The binder covers a face of the DUF2249 domain-containing protein from Duganella that is formed by two helices and the proline-rich loops leading into them. Nonpolar side chains fill the middle of this face, with acidic residues along one helix and arginines along the other.

Target sequence: MNSALAPGASSRLLDVGGLEPPEPMVRILEALDTLAPPERLRVLIDREPVPLYRILLRNGYQYHSAVTDEQRYQVTIWLADGA

Starting minibinder, 94 residues: MRERERRERERRERERRERTARLIFRMAGGPLKDNPEVKELVLKLLEGGPKDPKAIAELKKEVKKNRDKMSPDEYLFLIWQLEQAEYRLKKENQ

A model of the two together, with the target as the first chain:
Amino acid sequence: MNSALAPGASSRLLDVGGLEPPEPMVRILEALDTLAPPERLRVLIDREPVPLYRILLRNGYQYHSAVTDEQRYQVTIWLADGA
Amino acid sequence: MRERERRERERRERERRERTARLIFRMAGGPLKDNPEVKELVLKLLEGGPKDPKAIAELKKEVKKNRDKMSPDEYLFLIWQLEQAEYRLKKENQ
Repeated sequence: MNSALAPGASSRLLDVGGLEPPEPMVRILEALDTLAPPERLRVLIDREPVPLYRILLRNGYQYHSAVTDEQRYQVTIWLADGA
Repeated sequence: MRERERRERERRERERRERTARLIFRMAGGPLKDNPEVKELVLKLLEGGPKDPKAIAELKKEVKKNRDKMSPDEYLFLIWQLEQAEYRLKKENQ
């Protein structure tokens, strides 16, 4: 509880690299089902999950996608306020 | 024998796949979109997606054939999974 950041600034890491389709997406969607502010979900995945982005926005999430040093993708996801 | 335990494990796995299918429909297609043909395609994918190029191609044809019964996001989700499976097989064969 003694975070140096604002209260509730926490994240959950989900590494789905190496998993056979469709398991990476399945696990992401399952994790989103339990995600609540202010928690963020950090996803590590081998290829950019392009169709995920529209699903996120449709369901009130925001995200940030970046390529890691290992040429994988890190997609950080959180639930936006209001909508 | 072990047949009872196998049947129980298979039942639990089927129940997980059903829950996952409902989640996909809710998030990709809006609340309550429920089409038996689309659900069957999703369940086939969730049972351990196709393992060879012919099986992948056949499932892609079925998804495309039923495109008018899906939301755009459901369609893209299914097609993307199959394209990832193709990509992985191609990489393994290099």

All structures here are computed, and each effect reflects how a structure prediction model rates the interface, with nothing measured. Every replacement is in the binder, and each variant is built on and compared with the current lead, which at first is the starting design.

D73G removes an aspartate in binder helix 4 that forms salt bridges with target Arg54 and Arg58. Predicted affinity falls sharply. The model cannot place this variant reliably, probably because the charge pairing is gone, though glycine may also loosen the helix.

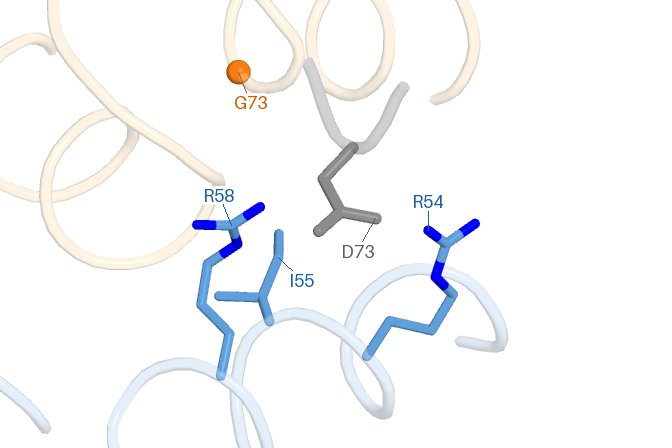
D73G, laid onto the earlier design's pose, is shown near target Arg54, Ile55 and Arg58, with the old side chain gray, the new one orange and the target's residues blue. Only one of the repeated predictions is pictured each time, with dashes for its possible hydrogen bonds; the text follows the consensus of the predictions, so the two can differ.

R88G takes away another helix 4 salt bridge, this one to target Glu20. The replacement is predicted to be tolerated. Gly88 has no lasting contact, and binder Leu76 picks up target Pro51. An exposed ion pair at the rim may be worth little, since water competes for both charges.

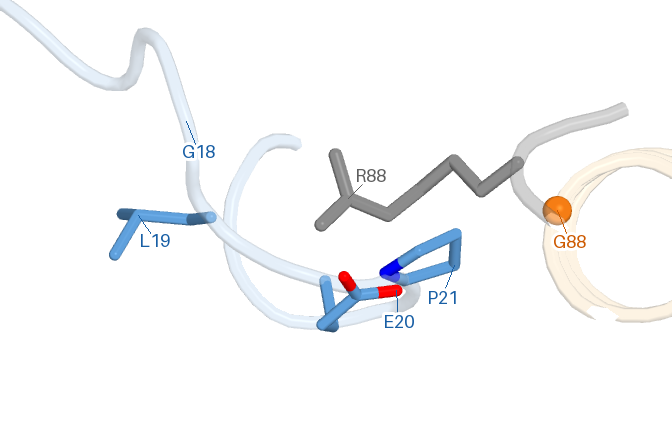
R88G is shown with target Gly18, Leu19, Glu20 and Pro21.

F77S/A85R alters two helix 4 residues: Phe77, which lies against target Met25 and Leu29, and Ala85, which grazes target Pro21. The variant is predicted to bind much worse, and no dependable complex emerges. Trading a central aromatic ring for a small polar group is a plausible cause, but the bulky new arginine could also contribute.

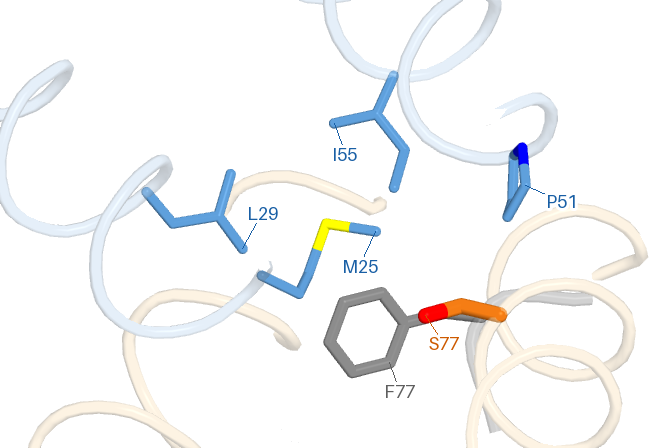
F77S is shown with target Met25, Leu29, Pro51 and Ile55.

W80Y/R88T replaces the helix 4 tryptophan that covers target Met25, Pro49 and Pro51, along with the arginine paired with target Glu20. Predicted affinity holds steady. Tyr80 keeps Pro51 and hydrogen bonds to the backbone of target Glu48, while Thr88 only brushes target Pro21. A smaller ring seems sufficient here.

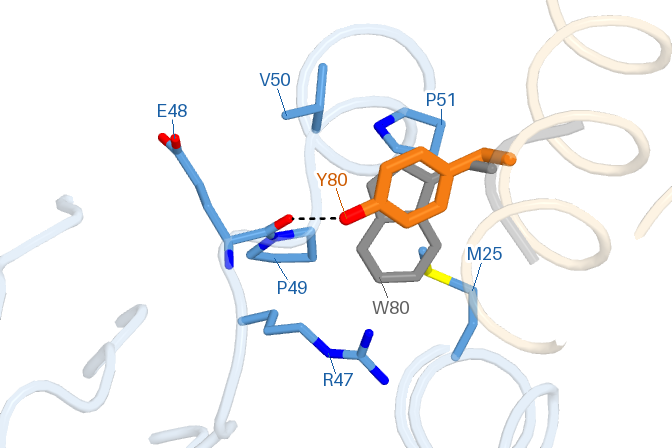
W80Y is shown with target Met25, Arg47, Glu48, Pro49, Val50 and Pro51.

L23I/L46A changes Leu23 in helix 1, which touches target Leu29, Glu30 and Asp33, and Leu46 in helix 2, which just reaches target Pro22 and Val26. The pair is predicted to be neutral. Ile23 retains only Leu29, Ala46 makes no lasting contact, and binder Arg16 loses its bridge to target Glu30. Gains elsewhere may compensate, including a salt bridge from binder Glu83 to target Arg47.

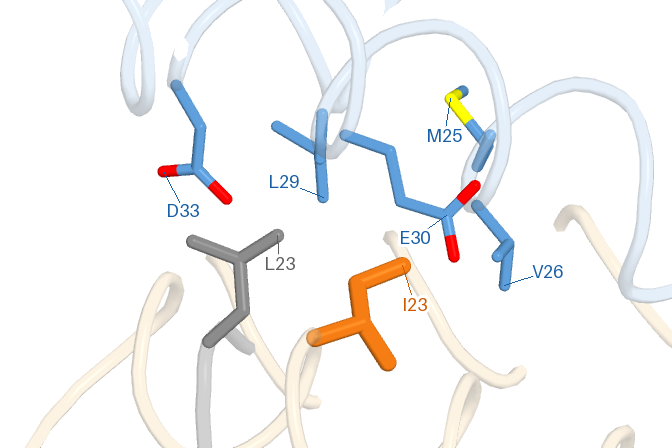
L23I is shown with target Met25, Val26, Leu29, Glu30 and Asp33.

W80F changes only the tryptophan over target Met25, Pro49 and Pro51. It is predicted to bind about as well as the current lead. Phe80 lets go of Met25 but keeps both prolines. Aromatic faces sit well against proline rings, which may be why all three aromatics serve at this position.

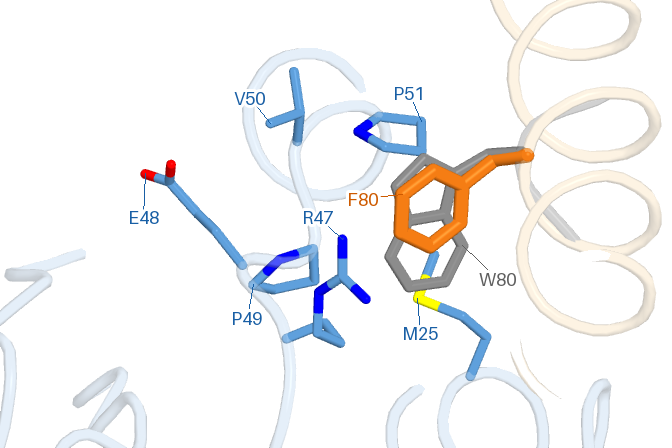
W80F is shown with target Met25, Arg47, Glu48, Pro49, Val50 and Pro51.

R16I puts a branched hydrocarbon in place of the helix 1 arginine that bridges target Glu23 and Glu30. This is predicted to be severely damaging, and the binder's position becomes uncertain. Isoleucine has neither the reach nor the charge to engage those glutamates, which likely accounts for the loss.

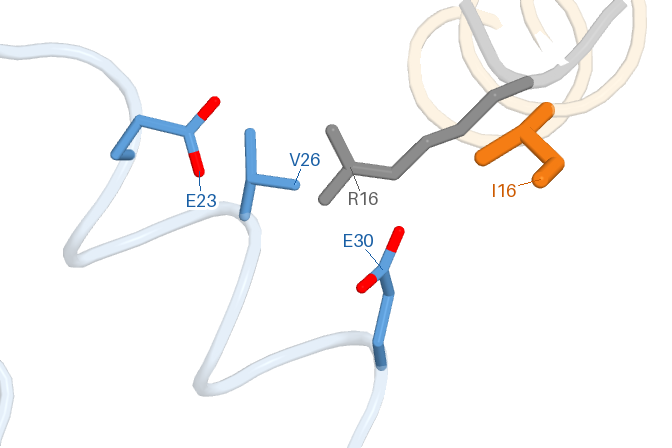
R16I is shown with target Glu23, Val26 and Glu30.

T20Y enlarges a helix 1 threonine that rests on target Val26. Predicted affinity falls. Tyr20 spreads over target Met25, Val26 and Leu29, but binder Phe77 loses Leu29 and binder Leu45 loses target Pro22. The ring appears to crowd out neighbours that already fit, and new backbone hydrogen bonds from helix 4 do not make up for it.

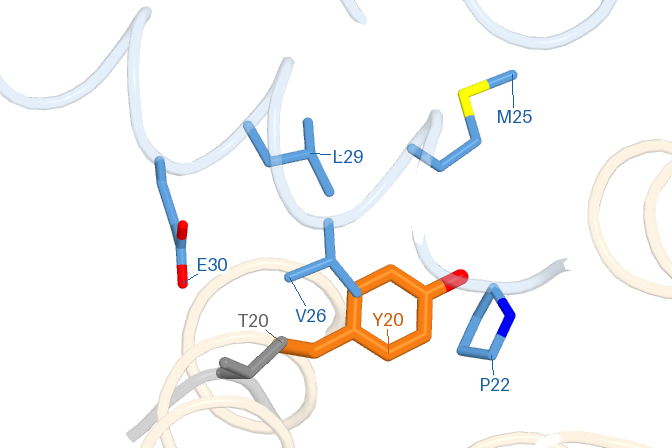
T20Y is shown with target Pro22, Met25, Val26, Leu29 and Glu30.

L45G strips the side chain from a helix 2 leucine that meets target Pro22. The variant is predicted to bind far worse and has no reliable modelled placement. One small contact hardly explains so much, so glycine may also be weakening the helix or its packing within the binder.

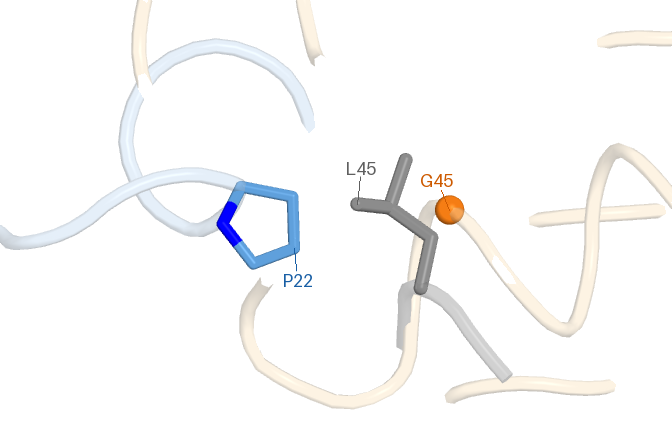
L45G is shown with target Pro22.

R16E/Q81M reverses the charge facing target Glu23 and Glu30 and replaces a helix 4 glutamine lying against target Pro22 and Met25. Predicted affinity drops steeply, and the model settles on no trustworthy arrangement. Repulsion between Glu16 and the target's glutamates would fit the R16I result, although the methionine's share is unknown.

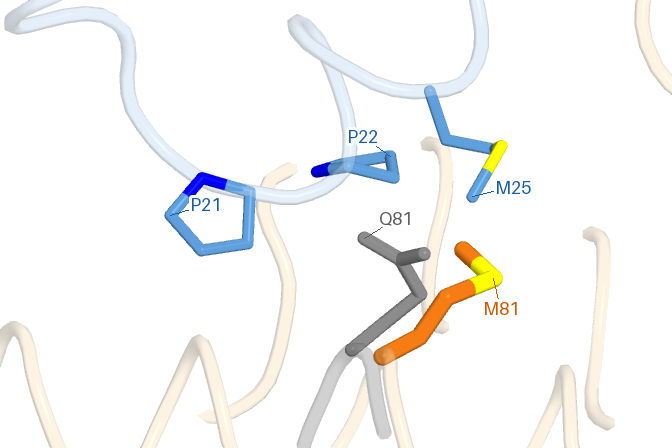
Q81M is shown with target Pro21, Pro22 and Met25.

G29L/D73G adds a side chain to a loop glycine that skims target Arg58, and removes the aspartate paired with target Arg54 and Arg58. The combination is predicted to be very damaging, with the docking again unresolved. D73G does that by itself, so all we learn about the leucine is that it brings no rescue.

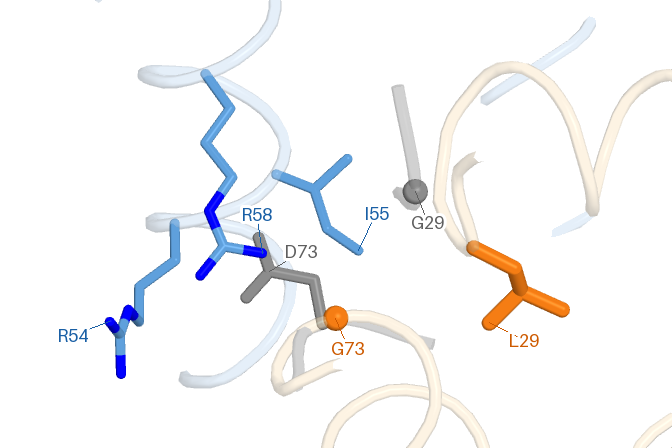
G29L and D73G are shown with target Arg54, Ile55 and Arg58.

L46I swaps in an isomer of the leucine that lightly touches target Pro22 and Val26. It is predicted to bind worse. Ile46 still grazes Pro22, and the contacts do not explain the decline. Since alanine is tolerated here alongside L23I, the trouble may be isoleucine's branching close to the helical backbone.

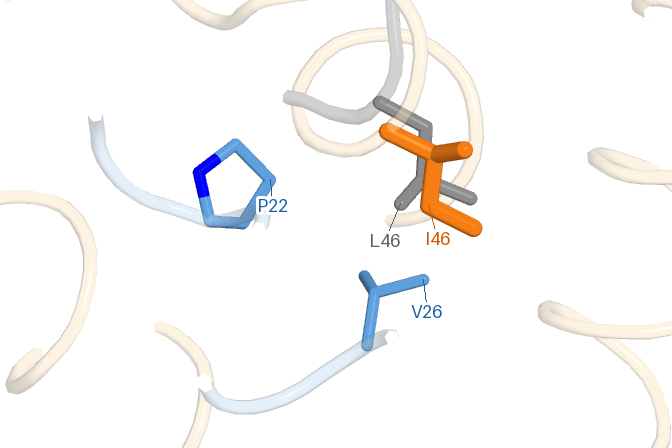
L46I is shown with target Pro22 and Val26.

Y87H replaces a helix 4 tyrosine that leans on target Arg47. Predicted affinity is essentially unchanged. His87 stays against the arginine and adds a hydrogen bond, suggesting that either ring suits this edge of the site.

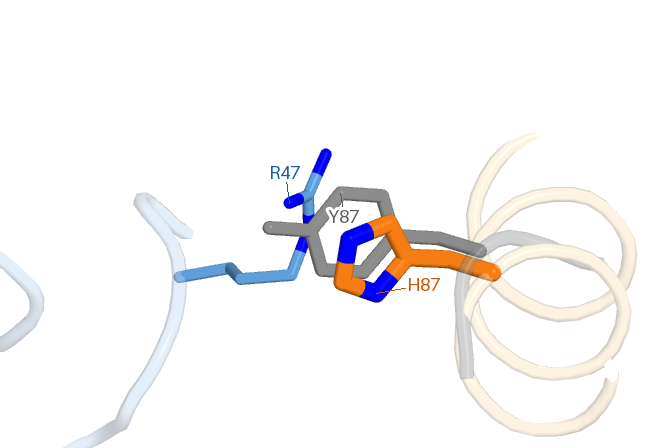
Y87H is shown with target Arg47.

A85M lengthens the alanine that just reaches target Pro21. The replacement is predicted to be tolerated. Met85 contacts both Pro21 and Pro22 on the target, while binder Arg88 loses its bridge to target Glu20. That bridge already looks dispensable, so the extra packing probably adds little either.

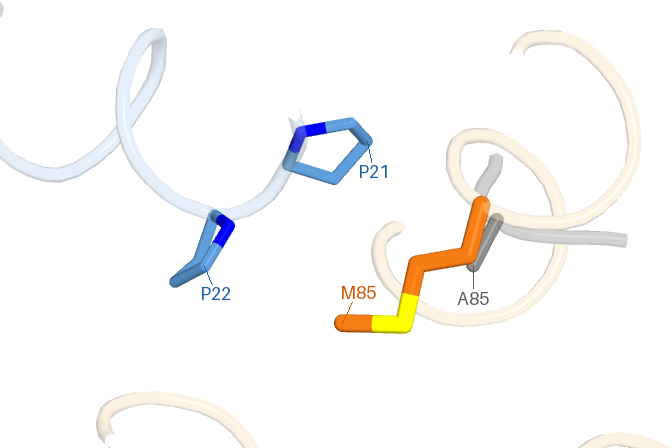
A85M is shown with target Pro21 and Pro22.

R16V/L45I replaces both the arginine bridging target Glu23 and Glu30 and the leucine on target Pro22. Predicted affinity falls. Neither new residue keeps a lasting contact, and binder Leu23 slips off target Glu30 and Asp33, while binder Leu46 takes over Pro22. The missing positive charge is a likely contributor, though it is unclear why the penalty is milder than for R16I.

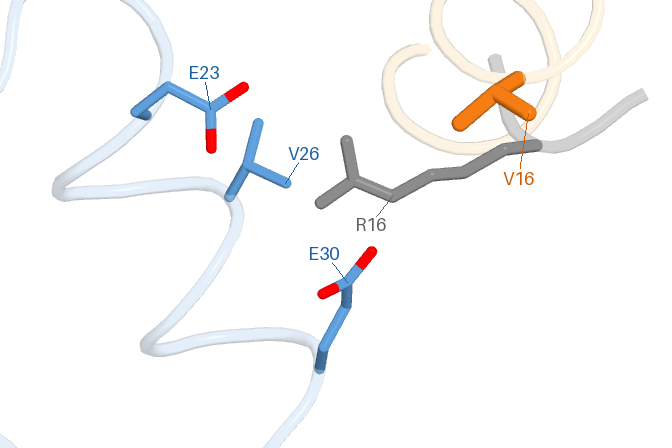
R16V is shown with target Glu23, Val26 and Glu30.

M27F/Q81N changes a helix 1 methionine that touches target Leu29, Leu32 and Asn59, and shortens the glutamine on target Pro22 and Met25. Predicted affinity rises substantially, and this variant becomes the current lead. Phe27 keeps the methionine's partners and the backbone hydrogen bond to Asn59, and also reaches target Ile55 and Tyr61. Asn81 retains only Pro22, and binder Asp73 now touches Ile55 too. The ring plausibly fills the nonpolar hollow between the target's helices better, but neither replacement is tested alone, so the credit belongs to the pair.

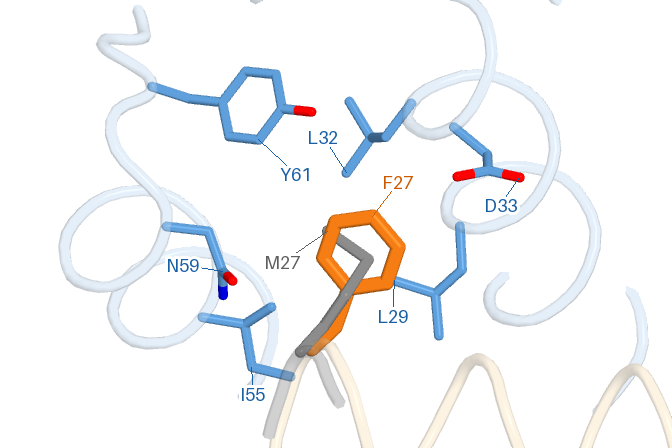
M27F is shown with target Leu29, Leu32, Asp33, Ile55, Asn59 and Tyr61.

L76D introduces a charge at a helix 4 leucine that, in the current lead, makes only glancing contact with target Pro51. It is predicted to be advantageous and is carried forward with M27F/Q81N. Asp76 forms a salt bridge with target Arg54. An underused nonpolar side chain has apparently given way to one that complements the basic patch beside it.

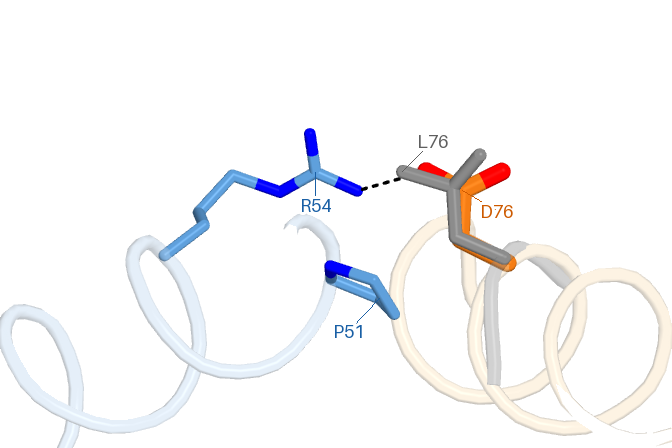
L76D is shown with target Pro51 and Arg54.

P72E/D73N replaces a helix 4 proline that brushes target Arg54, and neutralises the aspartate that bridges target Arg54 and Arg58 and touches target Ile55. The variant is predicted to bind much worse. Glu72 and Asp76 both pair with Arg58, and Asn73 hydrogen bonds to it, but binder Phe27 and Ala28 lose target Ile55. Together with D73G, this suggests that nearby acids cannot stand in for a charge at position 73, though losing the proline may matter too.

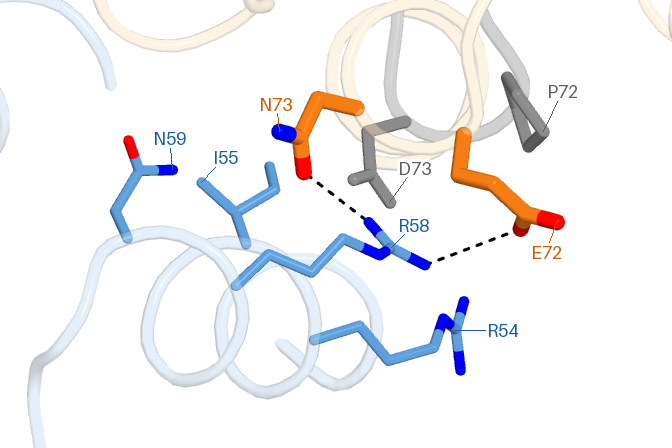
P72E and D73N are shown with target Arg54, Ile55, Arg58 and Asn59.

The best design overall carries M27F/L76D/Q81N. It is predicted to bind far better than the starting design, and its interface is modelled with confidence.

Final sequence: MRERERRERERRERERRERTARLIFRFAGGPLKDNPEVKELVLKLLEGGPKDPKAIAELKKEVKKNRDKMSPDEYDFLIWNLEQAEYRLKKENQ

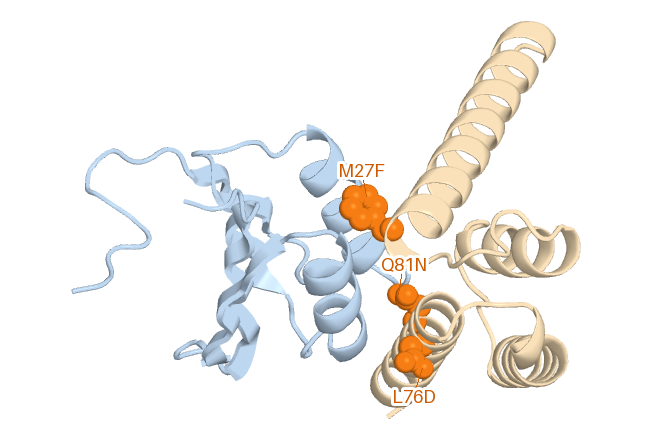
The whole final complex is shown with the target pale blue, the binder pale orange and the side chains that differ from the start as orange spheres.

For this target, the predictions favor a nonpolar centre flanked by complementary charges. On one side, binder position 16 wants arginine facing target Glu23 and Glu30. On the other, they favor aspartate at binder positions 73 and 76, facing the target's Arg54 and Arg58 patch.

In between, the favored binder has Phe27 in the hollow around target Leu29, Leu32, Ile55 and Tyr61, together with Asn81 on target Pro22. It keeps Phe77 over target Met25 and Leu29, leucine at 45, and an aromatic ring at 80 against the target's prolines. Binder positions 85, 87 and 88 look more forgiving.

The predictions argue against removing or reversing the charge at binder position 16, neutralising 73, putting glycine at 45 or isoleucine at 46, and forcing a large ring into position 20, where added contacts appear to come at the neighbours' expense.